The target is a DUF4440 domain-containing protein from Pseudomonas.

Target sequence: MKLKTGLACAALMLLTACGTFKPKSDDQIVTDRGEQRLQALKQGDYEKAYSFMSPTYRATSSLDRFKATVGRGAAMMQDYKVGEAKCEVDTCTLQVSANYHFLDKGARVPTKPMTVPRTNLERWIKVDGDWWFVKID

Starting nanobody, numbered sequentially: EVQLVESGGGLVQPGGSLRLSCAASGGGSDYFMTGWFRQAPGKEREFVAAIFYSGRSTAYADSVKGRFTISADNSKNTAYLQMNSLKPEDTAVYYCAKFHSVNRFDWGQGTLVTVSS

A model of the two together, with the target as the first chain:
């Protein structure tokens, strides 16, 4: 007699699918938000990039000021890779490797961009349960 | 326009050290970075090291990481490249450059570094 318990196996799979996820760690949250911020900068979506700045920054610096100061630097970034986040309580440092292309627009003949790799350390802070970008160290 | 003068090049044996200097005069303060670049015979000019004025961060080509150190002394308007553990592959003309906010490189005339036994 083949009394298979396929219904029991299906129920176990449903239980494991429903109950195995845990909340993202602070490292993962900062990594994901860091990626989103950098994508916004690369795309020139400065309104979205501005929304990652801390509430205190946004209360004291306008979007127009942010565009005027941050936008120039972001235009030189051609690619990036988000690395490791290291978090301690309410502060994280996020490693970001990027290639910046410096094109000499004053040259008489077209020149290749000079590529300069950088590793940036981003500082993030937790305020009222949410993570915010502060600065590059 | 800033004028850049490199010095400190010369002949050195493998494993030796040299310190290059880049003295800047004229020009304003609207530069994003100061860098060192090099060109070996028959090759394109390539990046070596840079220091960025915002945040004072540095960057290095993989071929020189751990051997070369860029620094700056703003009171003397001078950048330095400390070159340790030199290899024959480091033989090149070394150029100092500054990148201006209007997307213009300002170059020095170069200093020759020869690494040979």
């Amino acid at each position: 007699m083949k009394l298979k318990t396929g219904l029991a196996c299906a129920a176990l799979m449903l239980l494991t699918a429903c109950g195995t996820f845990k909340p993202k760690s602070d490292d993962q949250i900062v990594t994901d938000r860091g990626e989103q911020r950098l994508q916004a900068l690369k795309q020139g979506d400065y309104e979205k990039a501005y929304s990652f700045m801390s509430p205190t920054y946004r209360a004291t610096s306008s979007l127009d000021r942010f565009k005027a100061t941050v936008g120039r630097g972001a235009a030189m970034m051609q690619d990036y890779k988000v690395g490791e986040a290291k978090c301690e309580v309410d502060t994280c440092t996020l490693q970001v490797s990027a290639n910046y292309h410096f094109l000499d627009k004053g040259a008489r003949v077209p020149t290749k961009p000079m590529t300069v790799p950088r590793t940036n350390l981003e500082r993030w802070i937790k305020v009222d349960g949410d993570w915010w970008f502060v600065k590059i160290d | 326009e800033v004028q850049l003068v490199e010095s400190g090049g010369g002949l050195v044996q493998p494993g030796g050290s040299l310190r290059l200097s880049c003295a800047a005069s004229g020009g304003g303060s609207d530069y994003f970075m100061t860098g060192w670049f090099r060109q070996a015979p028959g090759k394109e000019r390539e990046f070596v090291a840079a220091i960025f004025y915002s945040g004072r961060s540095t960057a290095y080509a993989d071929s020189v990481k751990g051997r070369f150190t860029i620094s700056a002394d703003n009171s003397k308007n001078t950048a330095y490249l400390q070159m340790n553990s030199l290899k024959p592959e480091d033989t090149a003309v070394y150029y100092c450059a500054k990148f201006h906010s209007v997307n213009r490189f300002d170059w020095g005339q170069g200093t020759l570094v020869t690494v040979s036994s």

All structures and outcomes here come from comparing computed predictions, and none is measured.

The first variant combines S54L, F99V, N103K and R104S. Binder Phe99 rests on target Met76, Phe102 and Leu103, and binder Asn103 shares a backbone hydrogen bond with target Lys105. Predicted affinity goes down. No reliable pose emerges to show why, and the starting nanobody remains the working design.

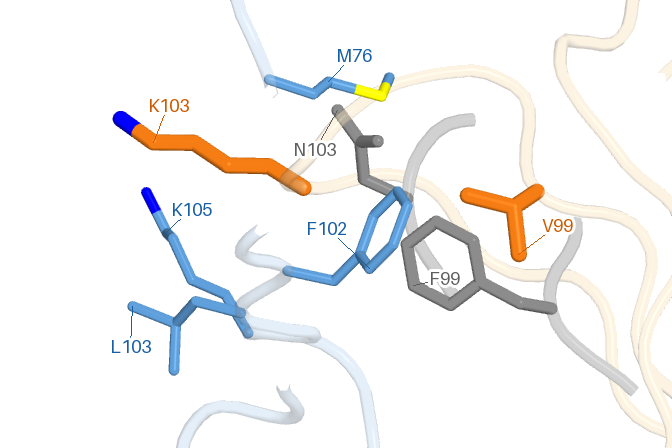
N103K and F99V near target Met76, Phe102 and Lys105, with old side chains gray, new ones orange and target residues blue. In every panel, a dashed line is a polar contact in that particular model; the text goes by what most predictions agree on, which may be fewer bonds.

F32I and A59V replace a ring lying against target Met76 and an alanine grazing target Val116. Modelled binding seems weaker than for the working design. The pose is uncertain, but isoleucine may cover the methionine less well.

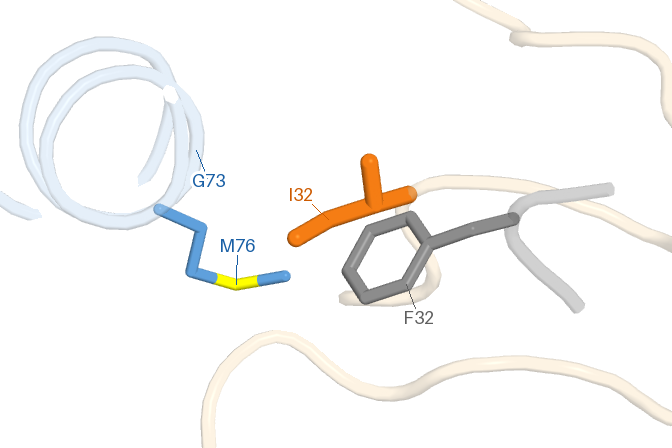
F32I beside target Gly73 and Met76.

Next come S54D, G55D and V102A. The serine brushes target Arg118, and the other two make no steady contact. The binder is predicted to be tighter, and becomes the working design. Both new CDR2 aspartates form salt bridges with target Arg118, so complementing its positive charge probably explains the gain.

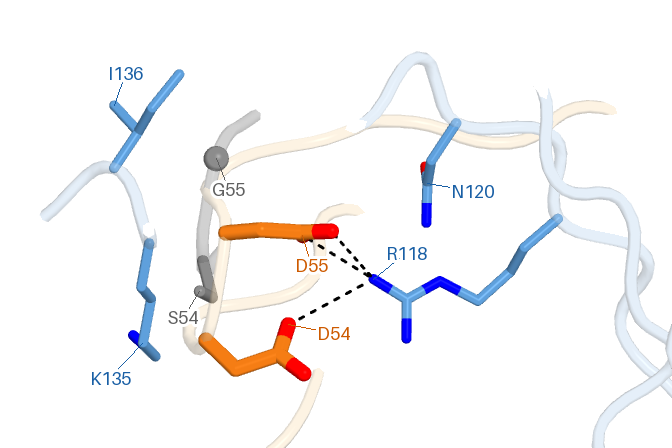
S54D and G55D near target Arg118 and Lys135.

F32N, F99L and S101Q change two rings that meet target Met76 and a serine near target Arg72. Predicted affinity falls. There is no dependable pose, though a polar asparagine plausibly suits the hydrophobic methionine poorly.

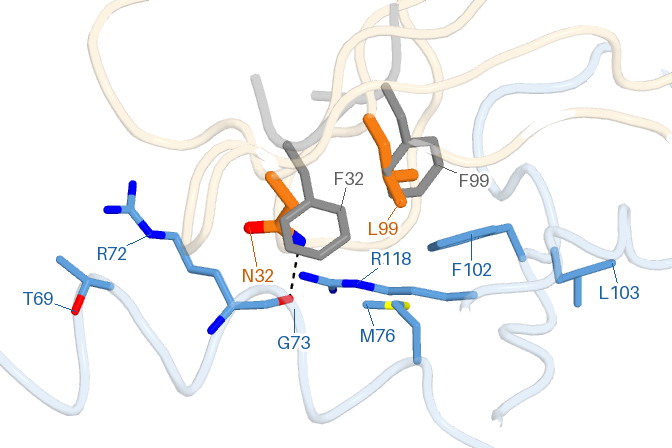
F99L and F32N around target Met76 and Phe102.

M33I, S57T, F99V and F105P come together. The methionine and both phenylalanines contact target Phe102, while the serine hydrogen-bonds to target Arg118. Computed binding seems stronger, and all four are carried forward. Binder Val99 and Pro105 still meet target Phe102, now joined by binder Phe37, and binder Thr57 reaches target Asn120. Binder Phe32 and Phe52 gain target Tyr100, although the backbone bond to target Lys105 goes. Smaller side chains may let the surrounding rings settle closer.

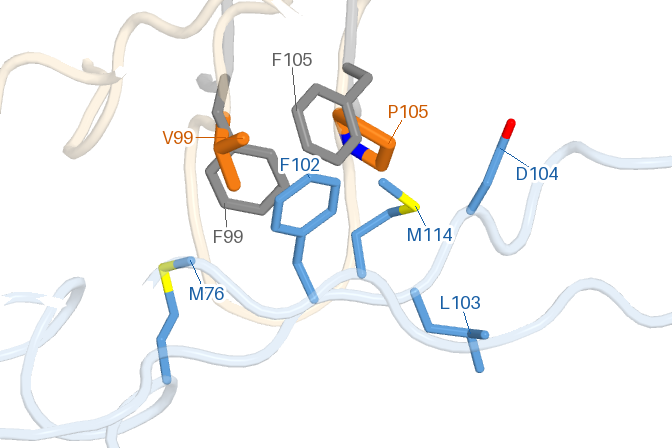
F105P and F99V by target Met76, Phe102 and Asp104.

Y31L, T57R and N103D alter residues that respectively skim target Arg72 and lean on target Asn120 and Lys105. The binder is expected to be much looser. No trustworthy pose results, but the new arginine could be repelled by target Arg118.

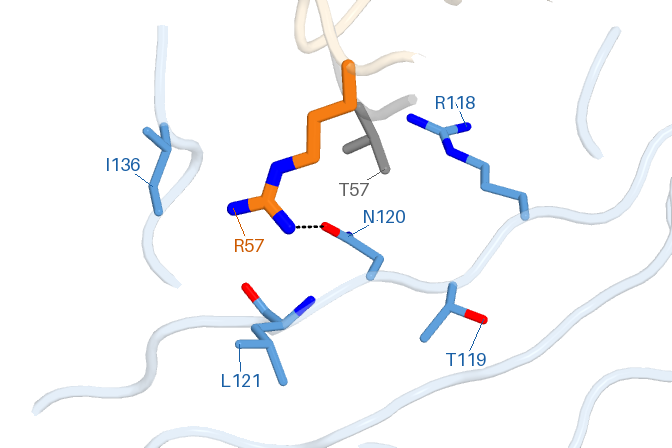
T57R near target Arg118 and Asn120.

F32Y comes with A102L and N103T. Binder Phe32 covers target Gly73, Met76 and Tyr100, the alanine has only glancing contacts, and the asparagine meets target Lys105. Predicted affinity drops sharply. The tyrosine keeps its packing and hydrogen-bonds to target Arg118, the leucine reaches target Ala75, and the threonine loses contact. These changes do not readily explain so large a loss.

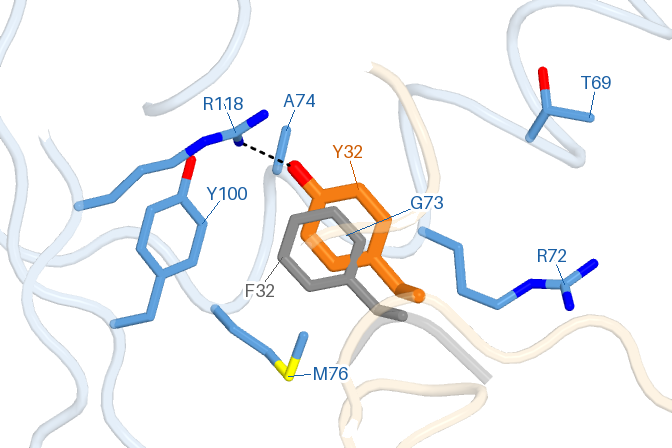
F32Y among target Gly73, Met76, Tyr100 and Arg118.

D30F, Y53N and D55E replace aspartates paired with target Arg72 and Arg118, plus a tyrosine with no steady partner. Modelled binding seems weaker. Both salt bridges vanish, a likely cause. Glutamate keeps the charge at binder position 55, but its extra length may misplace it.

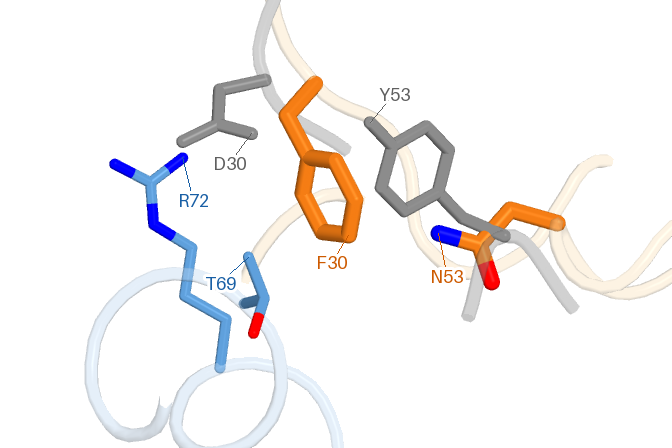
D30F and Y53N, with target Thr69 and Arg72.

In the D54S, S101D and A102E variant, the outgoing aspartate engages target Arg118 and Lys135, the serine lies against target Arg72, and the alanine grazes target Met76. The prediction is a far looser binder. Without a reliable pose, the suspects include a lost salt bridge and a charge beside hydrophobic surface.

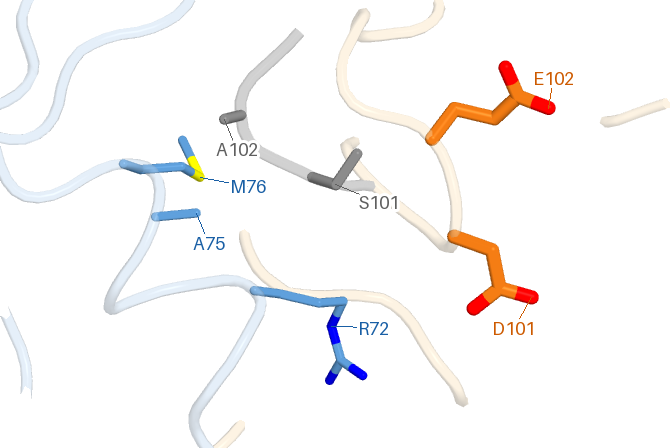
A102E and S101D laid onto the earlier design's pose, near target Arg72, Ala75 and Met76.

D54E, N103Q and P105A change that same aspartate, the asparagine on target Lys105, and the proline on target Phe102 and Asp104. Predicted affinity stays about the same, and the working design is kept. The glutamate touches target Lys135 but loses the salt bridge, while the glutamine restores the backbone bond to target Lys105, perhaps in compensation.

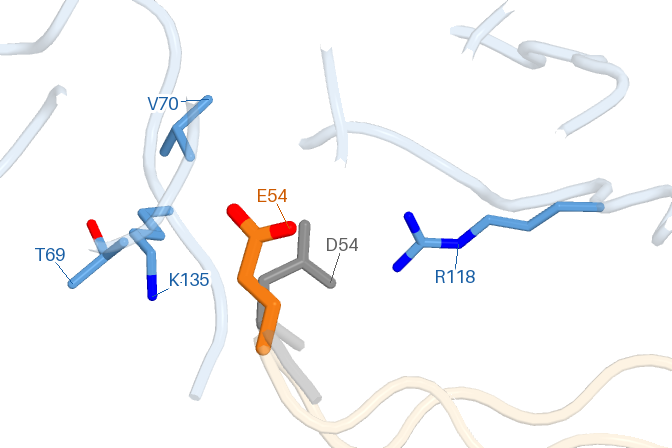
D54E near target Arg118 and Lys135.

Y31F and N103Y replace a tyrosine brushing target Arg72 and the asparagine against target Lys105. Computed binding seems much weaker. The new tyrosine lies on target Arg72 and Met76, the pose shifts, and binder Phe32 leaves target Gly73 and Met76. The added ring may be displacing a better-placed one.

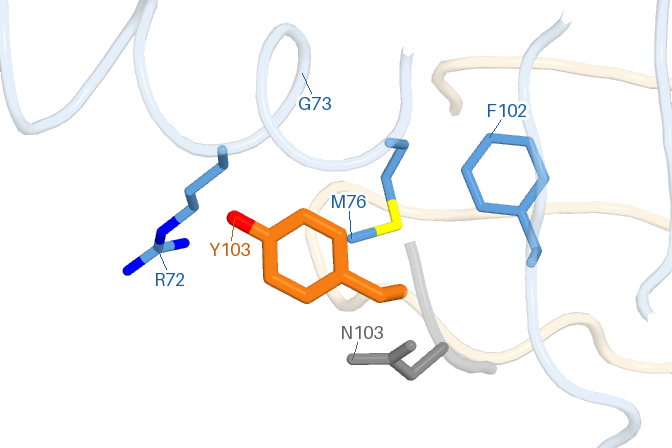
N103Y by target Arg72 and Met76, with the old binder laid onto the new pose.

D30E, A50R, F52L and V99N span the interface. The aspartate pairs with target Arg72, the alanine skims target Val116, the ring covers target Tyr100, Val116 and Arg118, and the valine meets target Met76 and Phe102. The binder is expected to be far looser. Its pose is unresolved, but arginine and asparagine probably suit these hydrophobic surfaces badly.

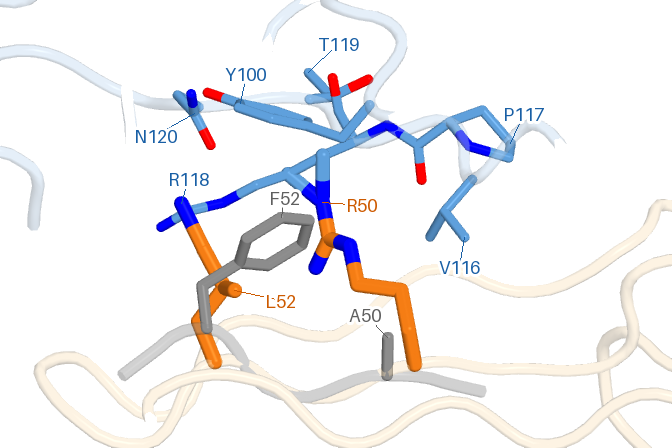
F52L and A50R near target Tyr100, Val116 and Arg118.

Y53W and S101D replace a tyrosine without steady contact and the serine against target Arg72. Predicted affinity goes up, and both enter the working design. The tryptophan has no steady partner either, and the aspartate lies against the arginine without a salt bridge. General charge attraction may help, but the contacts do not settle which replacement matters.

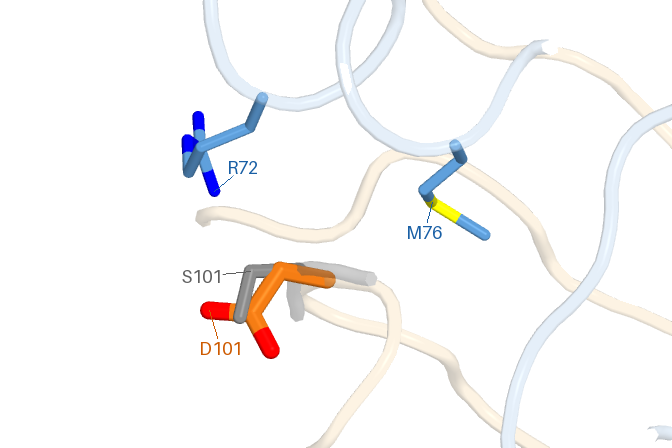
S101D beside target Arg72 and Met76.

A50W, F52Y and A102F enlarge two residues by target Val116, along with binder Ala102, which now shares a backbone hydrogen bond with target Leu103. Modelled binding seems far weaker. No convincing pose is found, possibly because the added bulk does not fit.

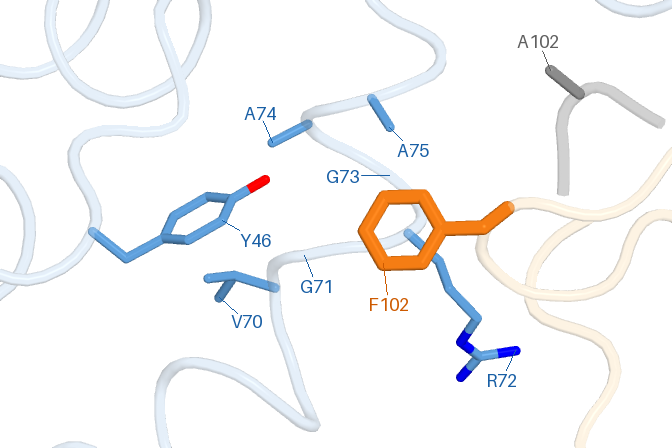
A102F laid onto the earlier design's pose, near target Arg72, Gly73 and Ala75.

D30H, F32Y, I33L and A102G change residues contacting target Arg72, Met76, Val116 and Leu103, respectively. The prediction is a much looser binder. The tyrosine adds hydrogen bonds to target Tyr100 and Arg118, but the histidine only grazes target Arg72, and the leucine and glycine lose contact. Those losses may outweigh the new bonds.

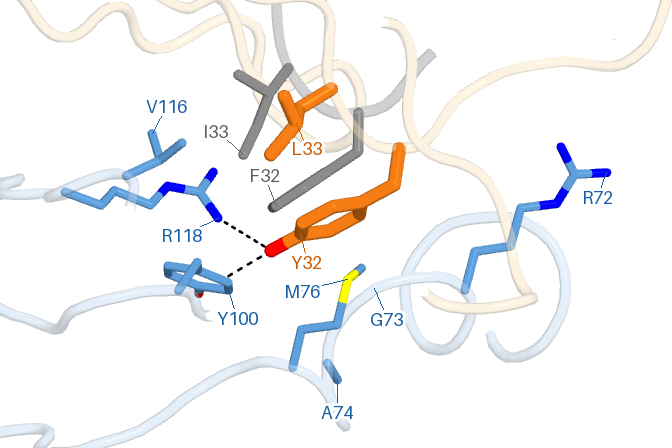
F32Y and I33L among target Met76, Tyr100, Val116 and Arg118.

F32H, F52L, D55T and D101S replace the rings on target Tyr100 and acids beside target Arg118 and Arg72. Predicted affinity falls steeply. The pose is uncertain, plausibly because hydrophobic packing and charge attraction are reduced together.

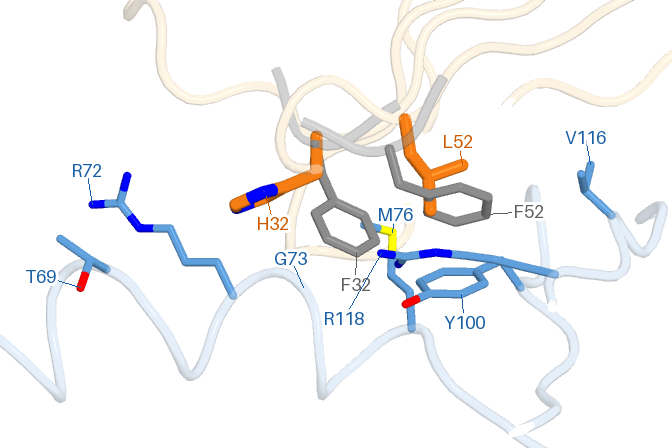
F32H and F52L around target Met76, Tyr100 and Arg118.

F32G and F52W change only those two rings flanking target Tyr100. Computed binding seems much weaker. The tryptophan keeps the old partners, but the glycine merely brushes target Gly73, the pose shifts, and backbone hydrogen bonds with target Arg72 and Leu103 disappear. Enlarging one ring apparently cannot make up for deleting the other.

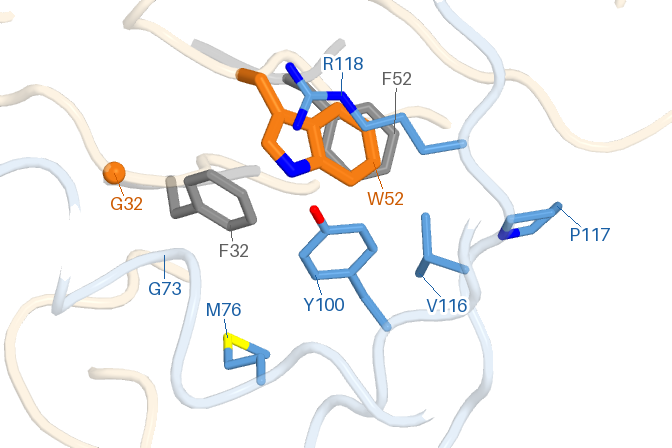
F52W and F32G near target Gly73, Tyr100 and Val116.

F32Y and H100N replace the ring on target Gly73, Met76 and Tyr100 and a histidine skimming target Arg72. The binder is expected to be far looser. In a shifted pose, the tyrosine retains only target Gly73, and binder Val99 loses target Met76. The hydroxyl may be costly to bury, or the histidine may help shape CDR3.

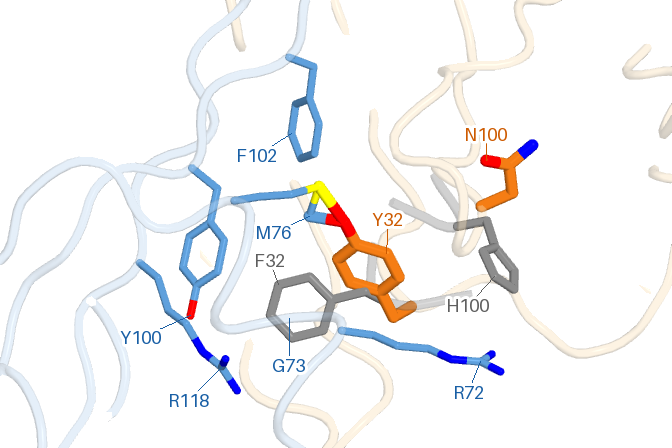
F32Y and H100N near target Arg72, Gly73 and Met76.

The best design carries M33I, Y53W, S54D, G55D, S57T, F99V, S101D, V102A and F105P. It is predicted to bind far better than the start, with a confidently modelled interface.

Final sequence: EVQLVESGGGLVQPGGSLRLSCAASGGGSDYFITGWFRQAPGKEREFVAAIFWDDRTTAYADSVKGRFTISADNSKNTAYLQMNSLKPEDTAVYYCAKVHDANRPDWGQGTLVTVSS

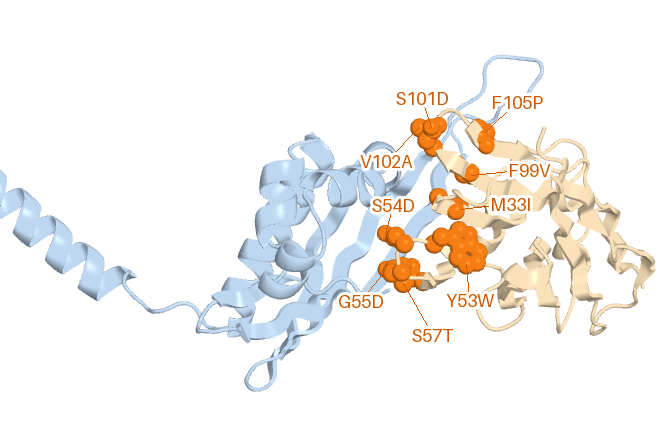
The final complex, with the target pale blue, the binder pale orange and side chains that differ from the start as orange spheres.

The predictions favor a hydrophobic center with acids facing the target's arginines. Binder Phe32 covers target Gly73, Met76 and Tyr100, and binder Phe52 covers target Tyr100, Val116 and Arg118. Every variant replacing either ring fares worse, though always with other replacements present. Compact binder Ile33, Val99 and Pro105 join framework Phe37, Phe47 and Trp107 over the patch around target Phe102 and Val116, while the binder's small Ala102 bonds to the backbone of target Leu103.

Aspartate is the favored acid, at binder positions 30 and 101 beside target Arg72 and at 54 and 55 beside target Arg118. Binder Arg45 supplies the opposite pairing with target Asp104. As far as combined replacements can show, the predictions argue against tyrosine at binder position 32, bulky residues at 50, 102 or 103, polar groups in the hydrophobic center, and removing the acids or adding positive charge near target Arg118.